# Improving a minibinder against a bacterial four helix bundle protein

The target is a four helix bundle protein from bacteria.

Target sequence: MKYQRFEDLPVWKASANLAQAMFEFTECDLFRRHLGFRDQMERAVLSISNNIAEGFERGSNNELLAYLYIARGSAGEVRSMLRILEFWQKFSGYKPQIAELRKNTELISRQLHGWIEQVKRSGFRGQRHLNVVKPPKPLRHPAEQQKSSPER

Starting binder, an 89-residue minibinder: MTIEDLRDMIKPLLARIKHYEEEVADEAEEIAELEAKLEDDDTSDEEKEEYRERIARLRRLMRLEKGEIKQETRLVEKFEKEIEELENQ

Computed backbone of the complex, before any changes:
């Protein structure tokens, strides 16, 4: 099925869900003395979904690629900040939540990488308006590949 | 990727960088005006506190915008390097 709106893109949905989960996490009191760090993390996570949406609305694959590169860079920033929190004793009580946010960020980054490579290979100008190339499925983490769970 | 493809990707990034640079400049100018008001003896203590809070918020916004400029400038530099490599083939 062709994607007609950015809301239908699996990677956009994943990035929007990540942003919501991030804002819920950043409400914790530990950030009250680190407002600059919180602000940077919130900006970076929104930049992922916003740049996916802007790139989708552009009229050429080269413009789409520029915005996808920004989104992937922002995912890298989010992952970096989550790793800092993971090694920070102050946040040790939040390790499972931080790990889940990082896992989801890494999945989005892999989806963006695959989409960028697919667009670079295709060169289709006629598909950029209504027939956006589907992002490839993210590679599952090796530990996750050993299990398959029934879907809901 | 061709050189033309890379230039087409750079163009929207440069426009976005310029927009953020203009926002930072406007915010810096507002901060300077507010700082002058903090030095005015006719400004009440309540007004001074309000101005200090506004300055802090503007400085935080400027840091975020400078972060965007830095990220996008590095991406432009990456693409410019790729152009140079293609020109040297």

Every structure here is a computed model, and every verdict on binding is a prediction drawn from the modelled interface, not a laboratory measurement.

## E to L at position 72

This variant swaps a charged residue in the binder's second helix for a greasy one. Predicted affinity hardly changes, so the starting design stays the baseline. E72 rests against the target's I70, and L72 does the same. Leucine should suit a hydrophobic neighbour better than glutamate, but one unchanged contact is apparently too little to shift the prediction.

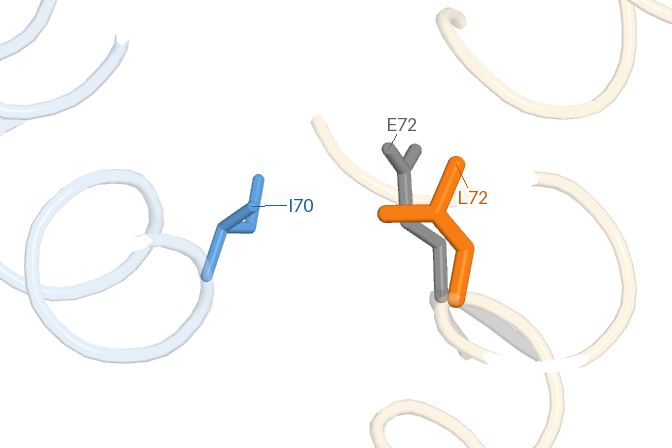
Close-up of E to L at position 72, with the old side chain in gray, the new one in orange and the target's I70 in blue. The close-ups each come from a single predicted structure, whose polar contacts are dashed; only those that persist from model to model count as bonds in the text.

## F to V at position 79

Position 79 lies further along the binder's second helix, and here phenylalanine becomes valine. The variant underperforms the baseline in silico and is not carried forward. F79 sits against the target's Y69, one aromatic ring beside another. V79 has no reliably modelled position at all. The likely reason is size: valine is smaller, has no ring, and offers Y69 much less surface.

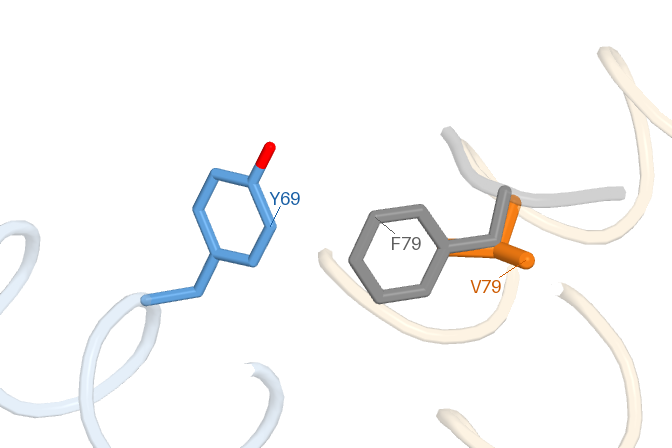
Close-up of F to V at position 79, beside the target's Y69.

## P to I at position 12

In the binder's first helix, proline gives way to isoleucine. The modelled interaction gets far stronger, and I12 becomes part of the new baseline. P12 only grazes the target's A66 and Y67, whereas I12 makes firm contact with E63 and A66. Isoleucine's larger hydrophobic side chain probably fills space that proline leaves open.

The surroundings change too. The binder's R16 now hydrogen-bonds to the target's Y67 instead of N51 and also touches I70, while R60 gains a salt bridge with E42. L13 loses its contact with A66.

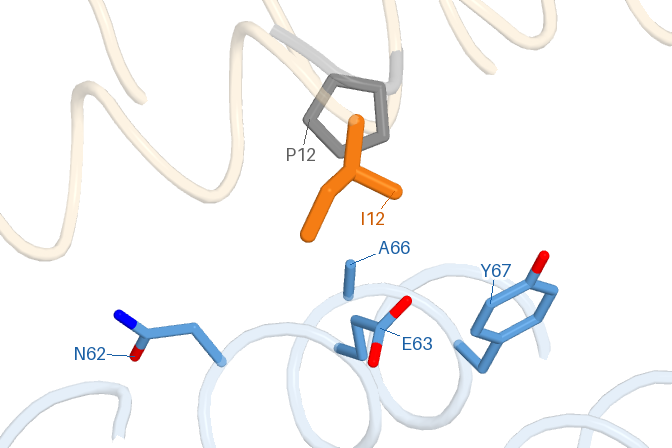
Close-up of P to I at position 12, with the target's N62, E63, A66 and Y67.

## M to F at position 1, with D to Y at position 5

This variant changes two residues near the start of the binder: M1, in the loop before the first helix, and D5, early in that helix. It is expected to be a far weaker binder, and the baseline stands. F1 keeps M1's contacts with the target's Y69 and K120. Y5 still touches N62 but loses the hydrogen bond that D5 makes to it.

The binder also shifts in the model, M9 loses N62, and R60 loses its salt bridge with E42. The lost polar bond at position 5 is a plausible contributor, but the two substitutions were not separated.

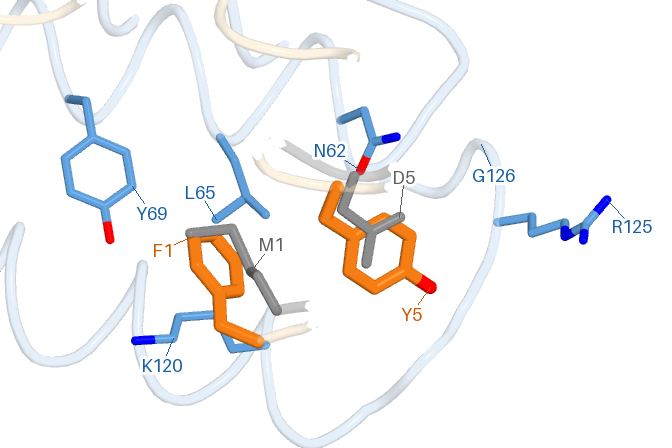
Close-up of M to F at position 1 and D to Y at position 5, with the target's N62, Y69 and K120 among the residues drawn.

## D to G at position 8

D8 sits one helical turn after D5, and here it becomes glycine. Predicted affinity decreases sharply, so D8 is kept. The aspartate hydrogen-bonds to the target's N62 and rests against it; G8 scarcely reaches N62. Glycine has no side chain with which to replace that bond, which probably accounts for part of the loss.

The damage spreads as the pose moves: D5 loses its own hydrogen bond to N62, and R16 loses the one to Y67. A new contact between the binder's L64 and the target's Q40 does not make up for it.

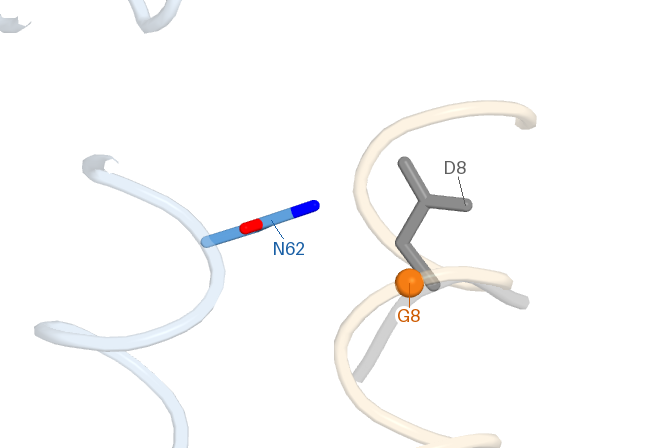
Close-up of D to G at position 8, beside the target's N62.

## R to K at position 16, with L to K at position 64

One substitution falls in the middle of the binder's first helix, the other in its second. Together they give a weaker predicted binder, and neither is kept. K16 retains R16's contacts with the target's Y67 and I70 and forms a salt bridge with E54, but the hydrogen bond to Y67 is gone. K64 touches R43, as L64 does.

Placing a lysine beside the target's arginine brings two positive charges together, which may hurt. Because the substitutions came as a pair, the share of each is unknown.

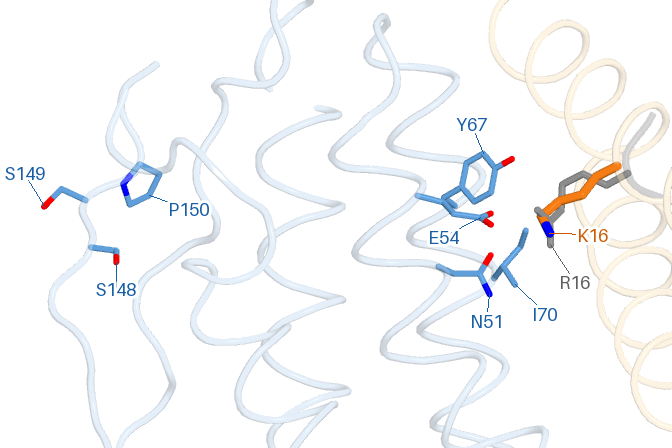
Close-up of R to K at position 16, with the target's N51, E54, Y67 and I70 among the residues drawn.

## Q to F at position 71

Q71 faces the target from the binder's second helix, and this variant makes it phenylalanine. The modelled interaction gets much weaker, and the baseline keeps its glutamine. The side chain of Q71 hydrogen-bonds to the backbone of the target's I70 and to S74. F71 has only contacts with I70 and G73.

Phenylalanine's side chain cannot form ordinary hydrogen bonds, so polar partners are probably left unsatisfied. The pose also shifts, and two salt bridges to the target disappear: R60 with E42, and E68 with R43.

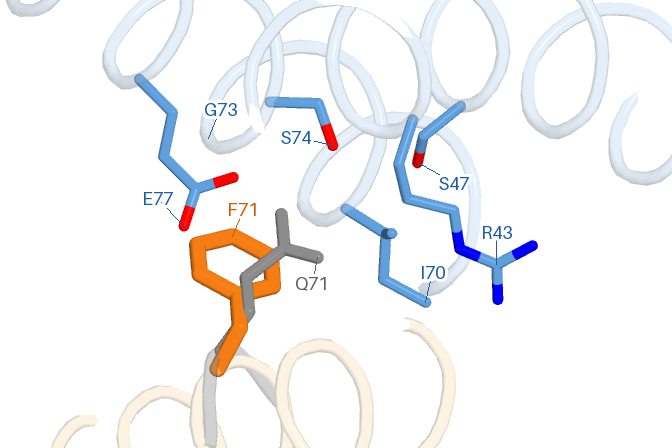
Close-up of Q to F at position 71, with the target's I70, G73 and S74 among the residues drawn.

## I to Y at position 12

This substitution revisits position 12, replacing the baseline's isoleucine with tyrosine. The variant falls far behind in silico, and I12 stays. Y12 still touches the target's E63 but no longer reaches A66. Nearby, R16 loses its contact with Y67, and L75 loses I70.

Tyrosine is bulkier than isoleucine and carries a polar hydroxyl, so it is probably a poorer match for the small, hydrophobic A66.

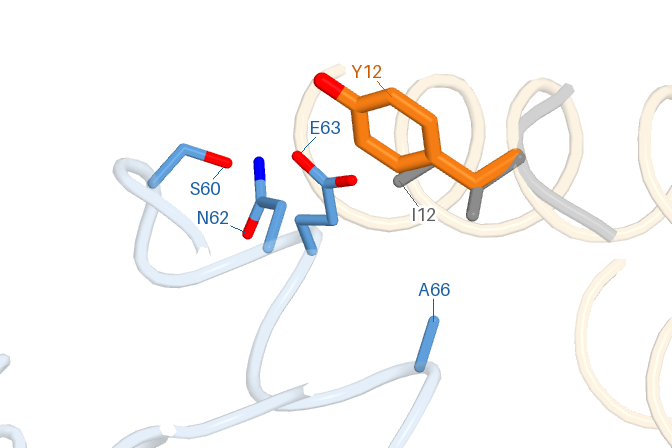
Close-up of I to Y at position 12, with the target's N62, E63 and A66 among the residues drawn.

## H to F at position 19, with E to Q at position 23

Both residues lie in the later part of the binder's first helix, and neither has a steady contact with the target in the baseline. The variant is predicted to bind less well, and the baseline is unchanged. F19 settles against the target's P136, while Q23 still touches nothing steadily.

The binder moves, with R16 and Y20 also reaching P136 and Y20 reaching L139. R60 loses its salt bridge with E42. New contacts are therefore not a gain in themselves, and the contact list does not clearly explain the drop.

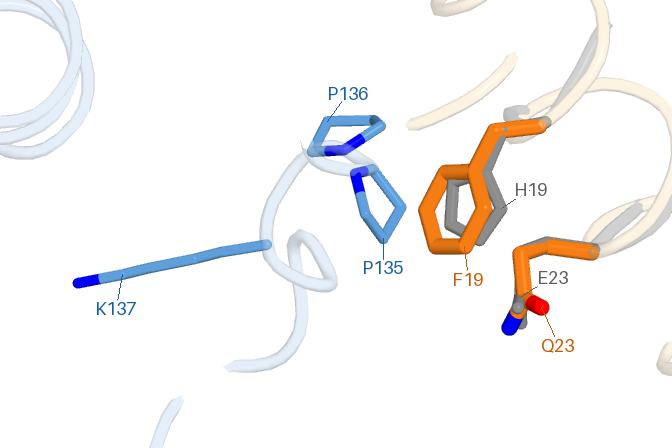
Close-up of H to F at position 19 and E to Q at position 23, with the old binder laid onto the new pose and the target's P135, P136 and K137 drawn.

## R to M at position 16

Here R16 is changed alone, to methionine. Predicted affinity falls steeply, and the arginine remains. R16 hydrogen-bonds to the target's Y67 and lies against Y67 and I70. M16 has no dependable position in the model.

Methionine is long and flexible enough to resemble arginine in shape, but it has no charge and cannot replace the hydrogen bond. That suggests the polar end of R16 matters, not just its length.

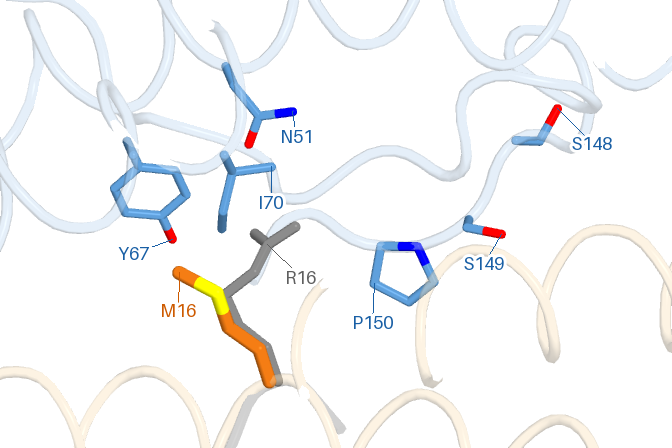
Close-up of R to M at position 16, with the target's N51, Y67 and I70 among the residues drawn.

## R to M at position 63

Position 63, in the binder's second helix, goes from arginine to methionine. The prediction is essentially level with the baseline, which is retained. R63 makes only slight contact with the target's D39 and Q40, and M63 has only a faint touch on Q40. With so little contact either way, a flat result is unsurprising.

The pose does shift, and R60 loses its salt bridge with E42. That loss comes without a predicted penalty here, so the salt bridge is probably not decisive.

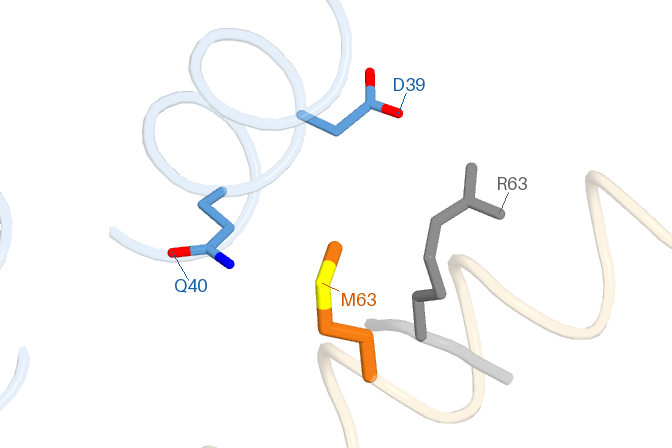
Close-up of R to M at position 63, with the target's D39 and Q40.

## E to L at position 72, on the I12 baseline

The earlier substitution at position 72 is repeated, now with I12 in place. Again it neither gains nor loses noticeably, and E72 stays. Both side chains rest on the target's I70.

Around them, R16 exchanges its hydrogen bond to Y67 for one to N51, L64 picks up Q40, and R60 loses E42. These changes appear to balance out. Two level results suggest that position 72 tolerates either residue.

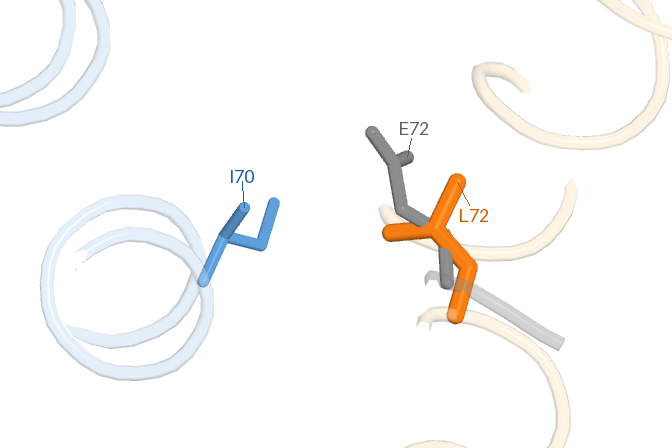
Close-up of E to L at position 72 on the I12 baseline, beside the target's I70.

## D to Y at position 8

D8 is tested again, this time as tyrosine. The variant is expected to be a much weaker binder, so the aspartate is retained. Y8 touches both the target's N62 and E63, more neighbours than D8 has, but the hydrogen bond to N62 is lost. R16 also loses its hydrogen bond to Y67 as the pose shifts.

Glycine and tyrosine differ greatly in size, yet both fail in the prediction. What they share is the loss of aspartate's charged, hydrogen-bonding group, the likelier cause.

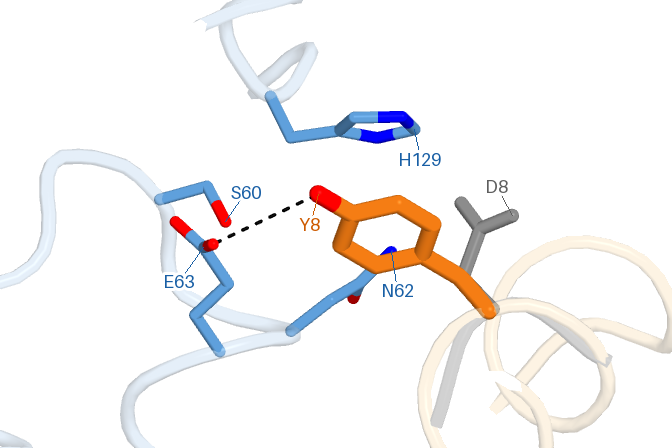
Close-up of D to Y at position 8, with the old binder laid onto the new pose and the target's N62 and E63 among the residues drawn.

## L to F at position 13

L13, next to I12 in the binder's first helix, becomes phenylalanine. Predicted affinity stays about where it was, and the baseline keeps leucine. L13 sits against the target's I70; F13 touches I70 and A66.

The extra contact brings no predicted benefit, perhaps because both side chains already meet the basic need for a hydrophobic group. The pose shifts and R60 loses its salt bridge with E42, once more without a clear cost.

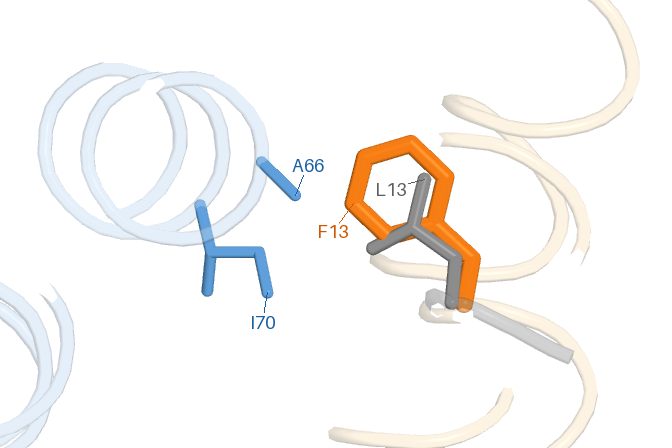
Close-up of L to F at position 13, with the target's A66 and I70.

## I to Y at position 12, with E to Y at position 65

Tyrosine returns at position 12, joined by a second tyrosine at position 65 in the binder's second helix. The pair does far worse than the baseline in silico, and both original residues stay. Y12 touches the target's N62 and E63 but again misses A66. Neither E65 nor Y65 has a steady contact with the target.

R16 gains a hydrogen bond to N51, which does not rescue the prediction. The result matches that of Y12 alone, so the poor fit at position 12 probably dominates, although any effect of Y65 cannot be ruled out.

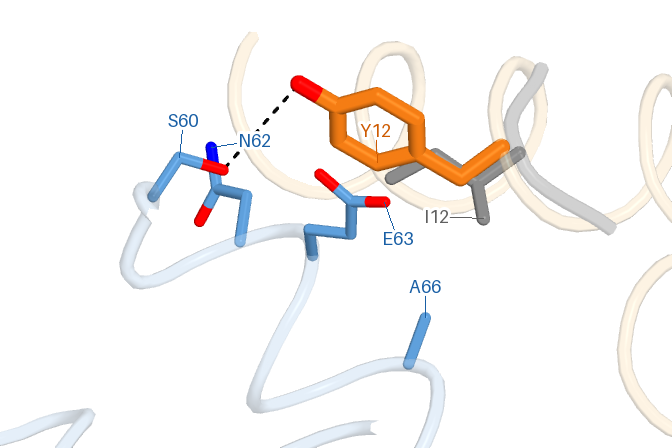
Close-up of I to Y at position 12 in the paired variant, with the target's N62, E63 and A66 among the residues drawn.

## M to I at position 9, with L to Y at position 64

This variant changes one residue in each binder helix. It outperforms the baseline in silico by a plain margin, and I9 and Y64 are both carried forward. I9 keeps M9's contacts with the target's N62, L65 and A66 but gives up Y69. Y64 keeps L64's contact with R43, adds S47, and hydrogen-bonds to N50.

Tyrosine combines a ring with a hydroxyl, which probably suits this mixed, polar patch. Elsewhere L13 regains A66, R16 hydrogen-bonds to N51, and E68 to S47. The improvement belongs to the pair, since neither substitution was tried alone.

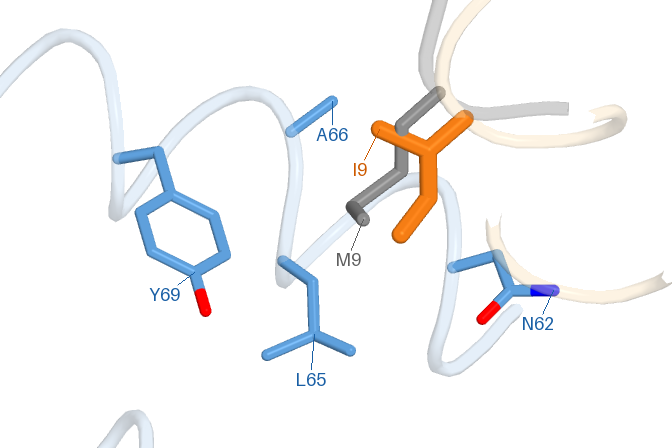
Close-up of M to I at position 9, with the target's N62, L65, A66 and Y69.

## D to Q at position 5, with Q to Y at position 71

One substitution lies early in the binder's first helix, the other in its second. Predicted affinity drops heavily, and the baseline keeps D5 and Q71. Q5 hardly meets the target's N62 and loses D5's hydrogen bond to it. Y71 hydrogen-bonds to the backbone of Y69 and touches I70 and G73, but Q71's hydrogen bond to S74 is lost.

R16 also loses its hydrogen bond to N51 and its salt bridge with E54. Losing polar partners at several points probably weakens the modelled interface, but the blame cannot be divided between the two substitutions.

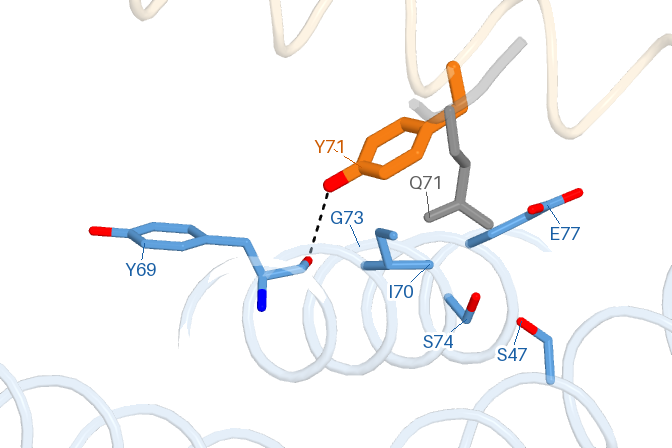
Close-up of Q to Y at position 71, with the target's Y69, I70, G73 and S74 among the residues drawn.

## R to L at position 63

Position 63 changes again, now from arginine to leucine. The variant is predicted to be the stronger binder by a plain margin, and L63 joins the baseline. R63 has a salt bridge with the target's D39 in this baseline. L63 gives that up and lies against both D39 and R43, while the neighbouring Y64 gains a contact with L46.

Leucine probably gains by making firmer contact than the methionine tried earlier, which only skimmed Q40. That comparison is loose, however, because the methionine was tested before Y64 was present.

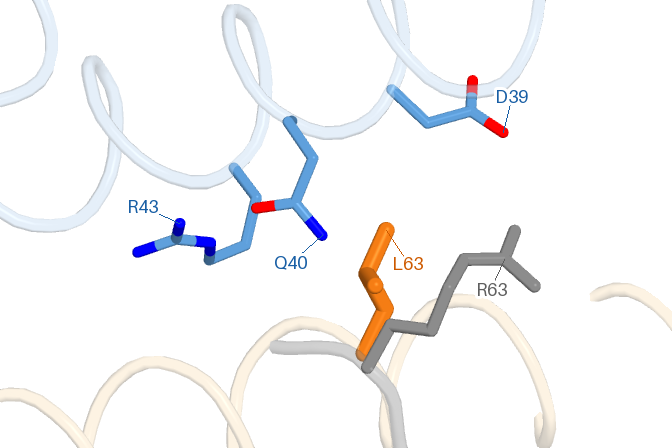
Close-up of R to L at position 63, with the target's D39, Q40 and R43.

## The best design

The best design overall is this L63 variant. It differs from the start by four substitutions, I9, I12, L63 and Y64, and its predicted affinity is far higher.

Best binder: MTIEDLRDIIKILLARIKHYEEEVADEAEEIAELEAKLEDDDTSDEEKEEYRERIARLRRLMLYEKGEIKQETRLVEKFEKEIEELENQ

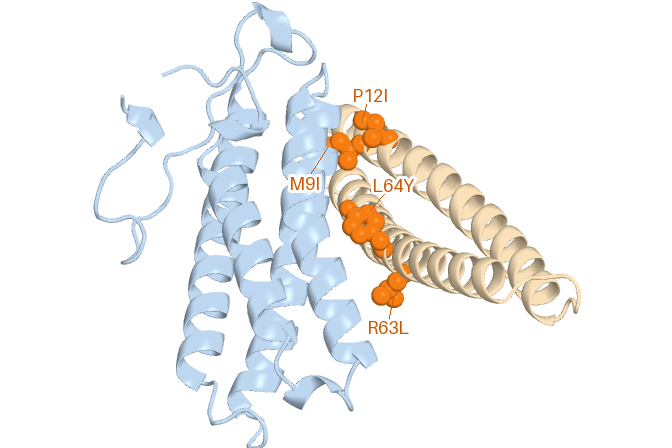
The whole complex, with the target in pale blue, the binder in pale orange and the side chains that differ from the start shown as orange spheres.

## What this target wants from a binder

The predictions favor a hydrophobic strip on the binder's first helix, set against the target's A66 and its neighbours. Position 12 matters most clearly: isoleucine is far better than proline, and tyrosine fails both alone and in a pair. Position 13 accepts leucine or phenylalanine. Isoleucine works at position 9, though its own contribution is unproven.

Around that strip, the binder needs polar groups in specific places. Aspartate at position 8 should stay, since both glycine and tyrosine lose its hydrogen bond to the target's N62. Aspartate at position 5 looks similar, but it was only changed alongside other residues. Arginine at position 16 serves the target's N51, E54 and Y67; methionine is far worse, and lysine did worse in a pair.

On the second helix, glutamine at position 71 is favored for its hydrogen bonds. Phenylalanine there is clearly poor, and tyrosine did badly in a pair. Position 79 prefers phenylalanine to valine against the target's Y69. Leucine at position 63 helps, tyrosine at 64 is promising but tested only with I9, and position 72 takes glutamate or leucine equally well.

The main thing to avoid is trading a hydrogen-bonding side chain for a larger greasy or aromatic one simply to gain contacts. Several variants here touch more of the target and are still predicted to bind less well.